# Fitting a minibinder to a GCN5-related N-acetyltransferase

The starting design was a helical minibinder of 74 residues with no well-defined position on its target, a GCN5-related N-acetyltransferase from Eubacteriales. Every structure and binding effect described here was computed rather than measured.

Target sequence: MRTPILETERLLLRPLTSADAGAAFHNWSGDREATKYMRWELHQTVEDARAWLAREEKNVMSDTAYNWGFVLKTAGELIGSGGLFYTRKHDMMELGYILARSQWKQGLATEAARSIVEFANHTLRLSQLFCCHAVENTASGNVMRKVGFVYQNDGMYSSFDGKRMFRCKEYVLRFADAEPPC

Starting binder: MESPKEEFLYAIDELFRGDGKSAYDEFLEILDEAEKDGKKLSEKDFEKLGEEVLEYLKENGPDKLEEWFKEKVK

At each step, a script made one or more mutations in the best binder so far, which I'll call the reference.

## Helix 3 and the end of helix 1

In step 1, the binder carrying glycine 50 to leucine was predicted to outperform the starting design. It now had a defined pose, with Leu50 in helix 3 resting against the target's Phe160. Leucine probably supplied a nonpolar surface for that ring, which glycine could not offer. This became the reference.

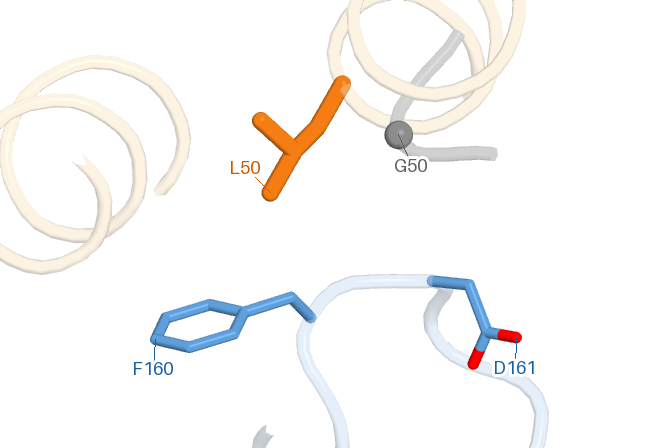
Glycine 50 to leucine, with the old residue in gray, the new one in orange and the target's Phe160 and Asp161 in blue. Each close-up shows one of several predicted models, with close polar atoms joined by dashes; the text goes by what most predictions agree on, which may be fewer bonds.

With phenylalanine 16 to methionine in step 2, the binder was expected to bind far less tightly. Phe16, in helix 1, had made no consistent target contact, yet the variant had no reliable pose. The contacts did not explain this, and Phe16 stayed.

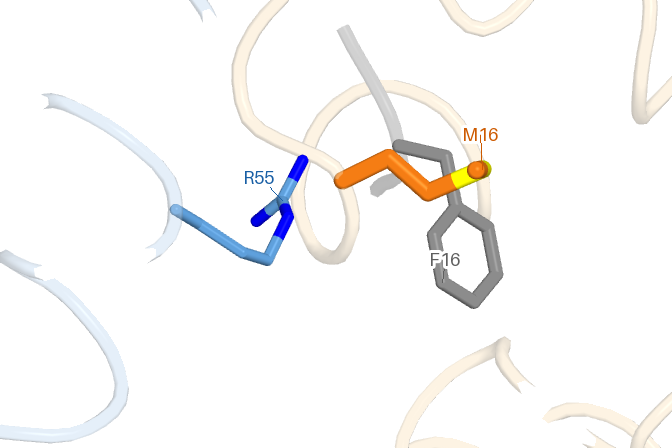
Phenylalanine 16 to methionine, overlaid on the earlier pose near the target's Arg55.

The step 3 variant, glutamate 51 to glutamine, was modelled as binding about as well as the reference. This helix 3 position traded a salt bridge with the target's Lys163 for a hydrogen bond to the backbone of its Asp161. One polar contact apparently stood in for the other, and the reference was unchanged.

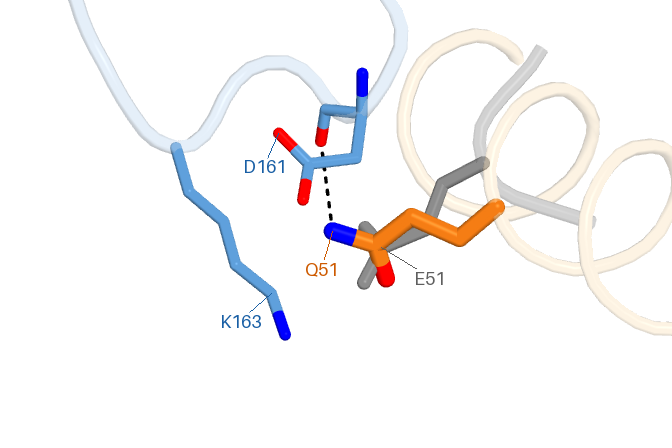
Glutamate 51 to glutamine beside the target's Asp161 and Lys163.

I'd call step 4, leucine 54 to glutamine, a heavy loser for predicted binding. Leu54, one turn beyond Leu50, had lain against the target's Phe160 and Asp161, and with glutamine the binder could no longer be placed with confidence. A polar amide was probably a poor cover for the ring. The mutation was dropped.

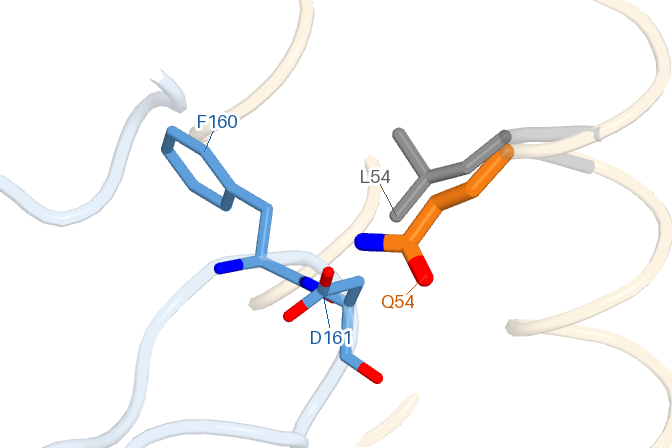
Leucine 54 to glutamine, overlaid on the earlier pose with the target's Phe160 and Asp161.

## The loop after helix 1 and the face toward the target's Phe160

Predicted binding for step 5, glycine 20 to serine, was better than that of the reference, and Ser20 was kept. Neither residue made lasting contact with the target from this binder loop. Serine allows fewer backbone conformations and may have steadied the loop, but the contacts offered no explanation.

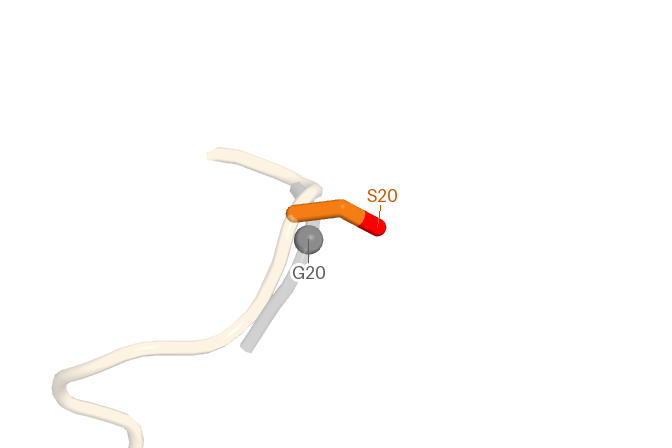
Glycine 20 to serine, with no target residue near enough to draw.

In step 6, the binder carrying leucine 50 to glycine underperformed the reference in predicted binding. Glycine only grazed the target's Phe160 and Asp161. Although new contacts appeared elsewhere, the binder's Asp13 lost a salt bridge to the target's Arg88, and its Asp19 lost a hydrogen bond to the target's Asn59. The reversal supported the value of Leu50, which stayed.

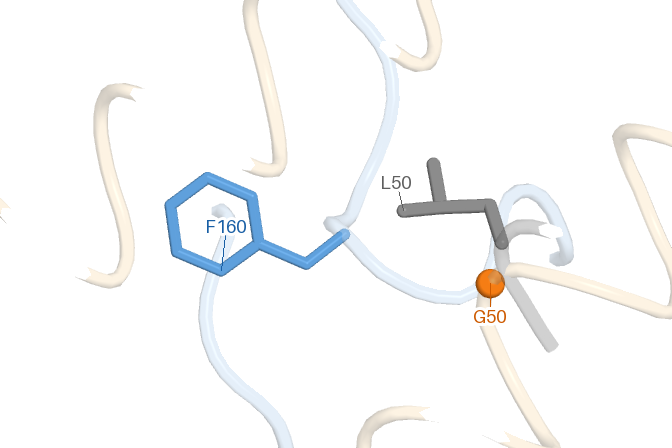
Leucine 50 to glycine beside the target's Phe160.

Step 7 combined alanine 11 to threonine, phenylalanine 27 to leucine, glutamate 51 to glutamine and leucine 54 to tyrosine. With these, the binder was expected to bind more tightly, and all four were carried forward. Thr11 in helix 1 settled against the target's Phe160, which alanine had only brushed. Tyr54 kept leucine's contacts and also reached the target's Glu41, suggesting that a large ring with a polar tip suited this mixed surface. Gln51 leaned on the target's Lys163 without the salt bridge, while position 27 in helix 2 remained out of steady contact. No single mutation could be credited.

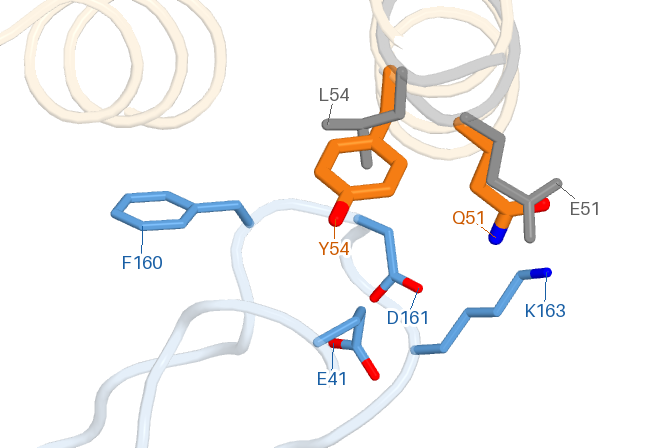
Leucine 54 to tyrosine and glutamate 51 to glutamine, with the target's Glu41, Phe160, Asp161 and Lys163.

## Helix 1 and the target's basic residues

The step 8 variant, with glutamate 14 to tyrosine, leucine 15 to phenylalanine and serine 22 to threonine, was predicted to bind far less tightly than the reference. Position 14 gave up its salt bridge with the target's Arg39, and the pose shifted. Tyr14 now lay on the target's Phe160, formerly Leu15's partner, while Phe15 met the target's Arg55. In the binder's loop, Thr22 lacked serine's hydrogen bond to the target's Arg88. Lost charge and added bulk could both have mattered, and the set was discarded.

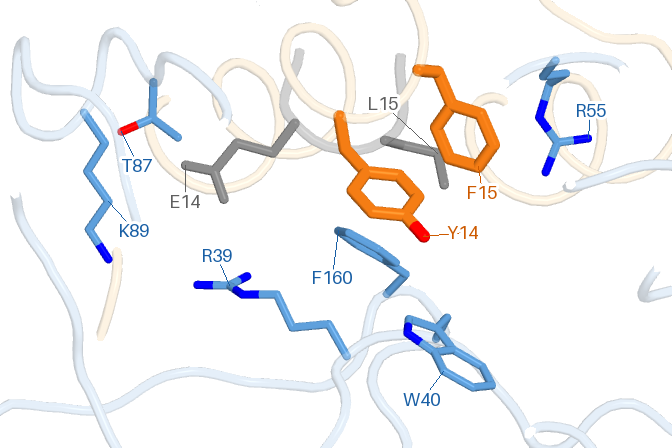
Glutamate 14 to tyrosine and leucine 15 to phenylalanine, among target residues including Arg39, Arg55 and Phe160.

I'd call step 9, glutamate 14 to aspartate with leucine 28 to lysine, a predicted winner, and both were kept. Asp14 held the salt bridge to the target's Arg39, hydrogen-bonded to its Thr87 and touched its Phe160. The longer glutamate had sat close to the target's Glu94, so shortening it may have eased repulsion. The binder's Asp19 and Leu15 backbone also gained polar contacts with the target's Arg55. Position 28 in helix 2 had no steady target partner before or after, though an indirect contribution remained possible.

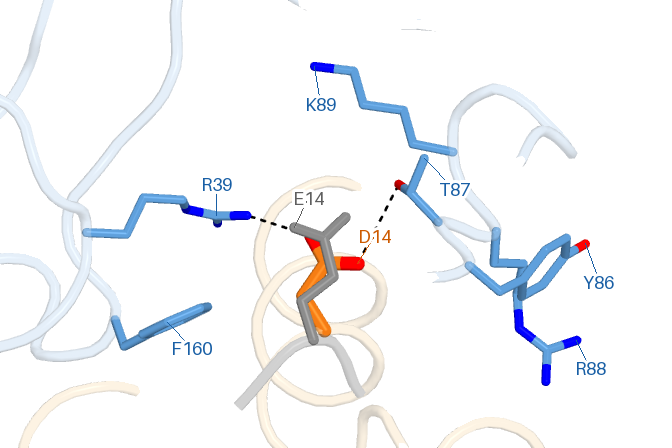
Glutamate 14 to aspartate, among target residues including Arg39, Thr87 and Phe160.

Step 10 changed glutamate 2 to threonine, tyrosine 10 to arginine, aspartate 14 to serine and arginine 17 to serine. Computed binding was far worse than that of the reference, and none was kept. No dependable pose remained. Previously, Glu2 had touched the target's Lys89, Tyr10 its Arg88 and Lys89, Asp14 its Arg39, and Arg17 its Phe85 and Arg55. Removing two acids and putting arginine opposite basic residues plausibly spoiled the charge match, though the effects could not be separated.

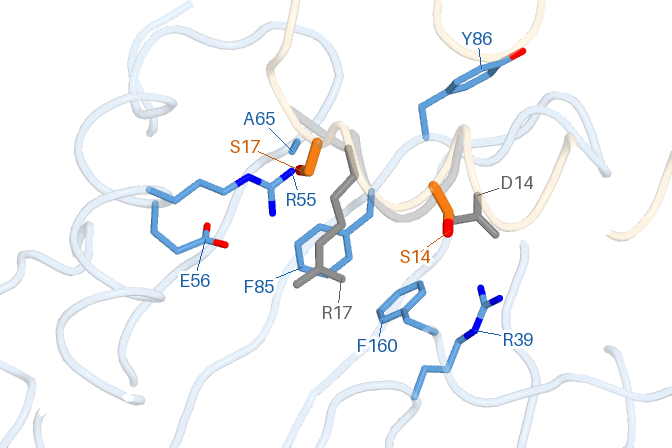
Arginine 17 to serine and aspartate 14 to serine, overlaid on the earlier pose near target residues including Arg39, Arg55 and Phe85.

In step 11, the binder carrying aspartate 19 to glutamate roughly matched the reference in predicted binding. Asp19 had formed a salt bridge with the target's Arg55 and a hydrogen bond with its Asn59, whereas Glu19 only skimmed them. A new salt bridge from the binder's Asp25 to the target's Arg88 may have compensated. The reference kept Asp19.

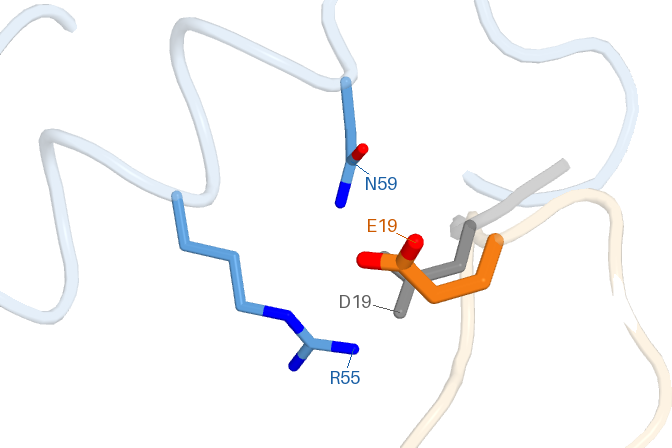
Aspartate 19 to glutamate beside the target's Arg55 and Asn59.

With glutamate 2 to aspartate, tyrosine 10 to phenylalanine, serine 22 to asparagine and leucine 50 to glutamate, the step 12 binder was expected to bind far less tightly. It had no clear pose and was dropped. The first three positions had faced the target's Arg88 or Lys89, and Leu50 had rested on its Gly162. I suspected Glu50 most, since it brought a negative charge toward the target loop holding Phe160 and Asp161, but it was not tested alone.

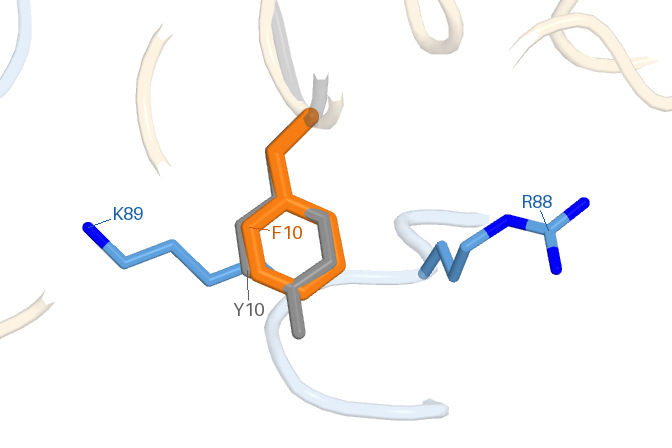
Tyrosine 10 to phenylalanine, overlaid on the earlier pose with the target's Arg88 and Lys89.

## Behind the interface and around the target's Arg88

The step 13 variant, with phenylalanine 16 to methionine, glutamate 47 to lysine and leucine 65 to phenylalanine, was modelled as binding more tightly and became the reference. None of these positions, in helices 1, 3 and 4, held firmly to the target. Elsewhere, the binder's Gly18, Lys21 and Asp25 gained contacts with the target's Asn59, Thr64 and Arg88, respectively. The binder also lost its Asp13 salt bridge and two backbone hydrogen bonds to the target's Arg55. Met16 had done badly alone in step 2, so its effect apparently depended on the rest of the binder.

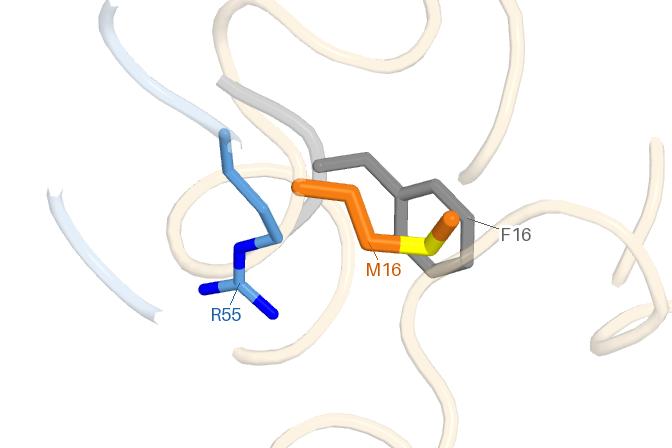
Phenylalanine 16 to methionine near the target's Arg55.

I'd call step 14, tyrosine 10 to glutamine, a loser for predicted binding. Tyr10 had spanned the target's Arg88 and Lys89, but glutamine touched only Lys89, and the binder's Glu2 lost its salt bridge to that lysine. A broad aromatic ring probably made a better platform for the two long, positive side chains. Tyr10 stayed.

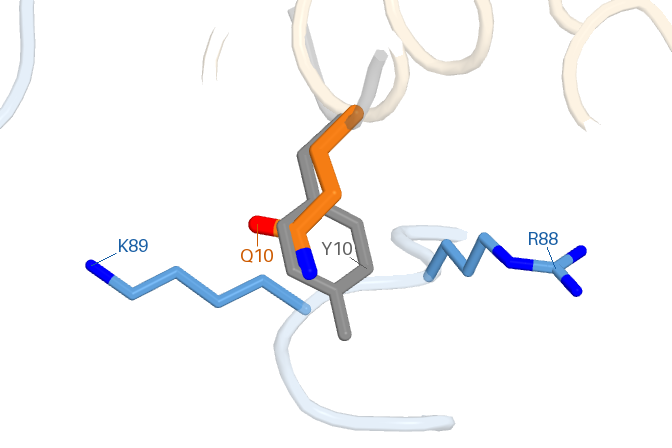
Tyrosine 10 to glutamine beside the target's Arg88 and Lys89.

Predicted binding for step 15, phenylalanine 65 to leucine, was worse than that of the reference, so Phe65 stayed. Neither residue engaged the target from helix 4, yet the binder's Gly18 and Asp19 lost hydrogen bonds to the target's Asn59, while polar contacts formed with the target's Arg88. This reversal isolated one part of step 13 and indicated that Phe65 helped, perhaps through the binder's internal packing.

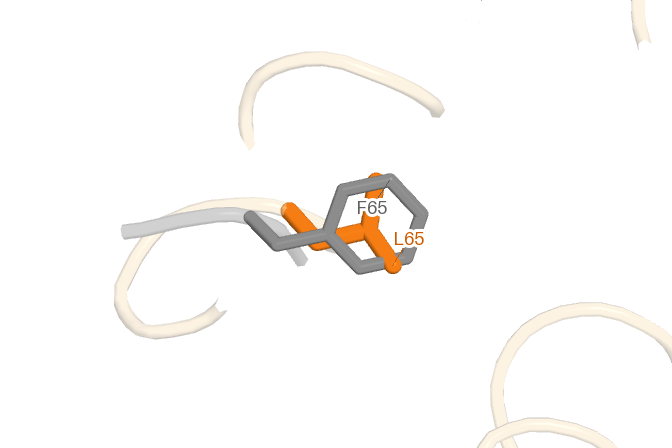
Phenylalanine 65 to leucine, with no target residue near enough to draw.

In step 16, the binder carrying aspartate 13 to tyrosine and leucine 15 to phenylalanine was predicted to underperform the reference, and both were dropped. Tyr13 lay against the target's Tyr86 as well as its Arg88, and Phe15 still met its Phe160. Despite some new loop contacts, the binder's Arg17 swapped its salt bridge from the target's Glu94 to Glu56, and both hydrogen bonds to the target's Asn59 disappeared. The larger rings may have displaced the binder's loop.

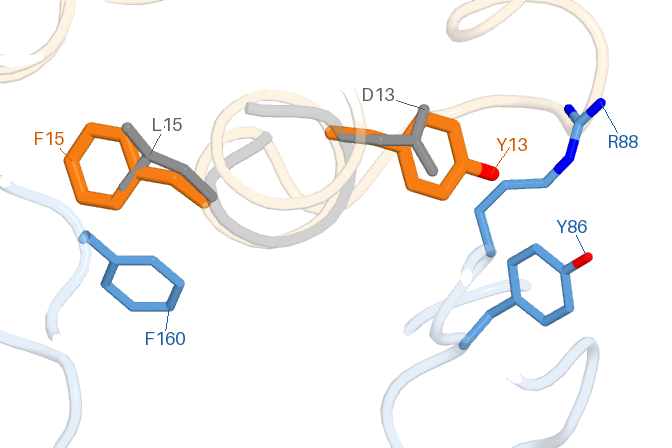
Aspartate 13 to tyrosine and leucine 15 to phenylalanine, with the target's Tyr86, Arg88 and Phe160.

## The whole interface

The best design came from step 13 and included the mutations kept in steps 1, 5, 7 and 9. It was predicted to bind far better than the start, with a confidently modelled interface.

Final binder: MESPKEEFLYTIDDLMRGDSKSAYDELKEILDEAEKDGKKLSEKDFKKLLQEVYEYLKENGPDKFEEWFKEKVK

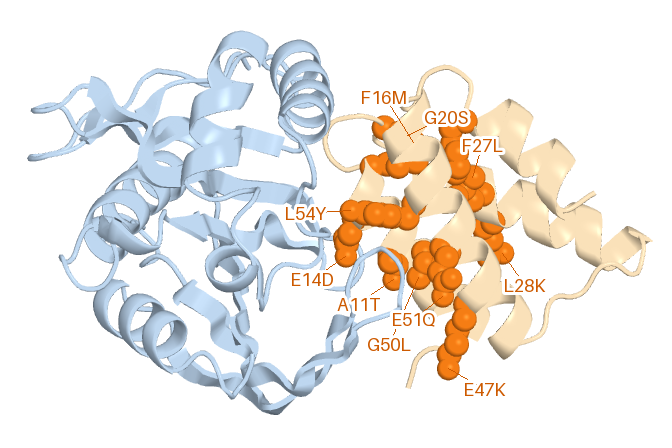
The final complex, with the target in pale blue, the binder in pale orange and the side chains that differ from the start as orange spheres.

The predictions favored uncharged, largely nonpolar cover for the target's Phe160, supplied by the binder's Thr11, Leu15, Leu50 and Tyr54. Beside that patch, they favored a short acid at binder position 14 for the target's Arg39 and Thr87. Tyr10 lay across the target's Arg88 and Lys89, supported by salt bridges from the binder's Glu2, Glu7 and Asp25. In the binder's loop, Arg17 met the target's Phe85 and Glu94, while Gly18 and Asp19 held the target's Asn59. Binder position 19 accepted either acid, position 51 accepted glutamate or glutamine, and Ser20 and Phe65 helped without steady target contact.

The predictions argued against glycine at binder position 50 and glutamine at 10 or 54, and tolerated Met16 only alongside other changes. With less certainty, because the mutations came in groups, they also disfavored an acid at 50, loss of the acid at 14, and extra aromatic bulk at positions 13 to 15.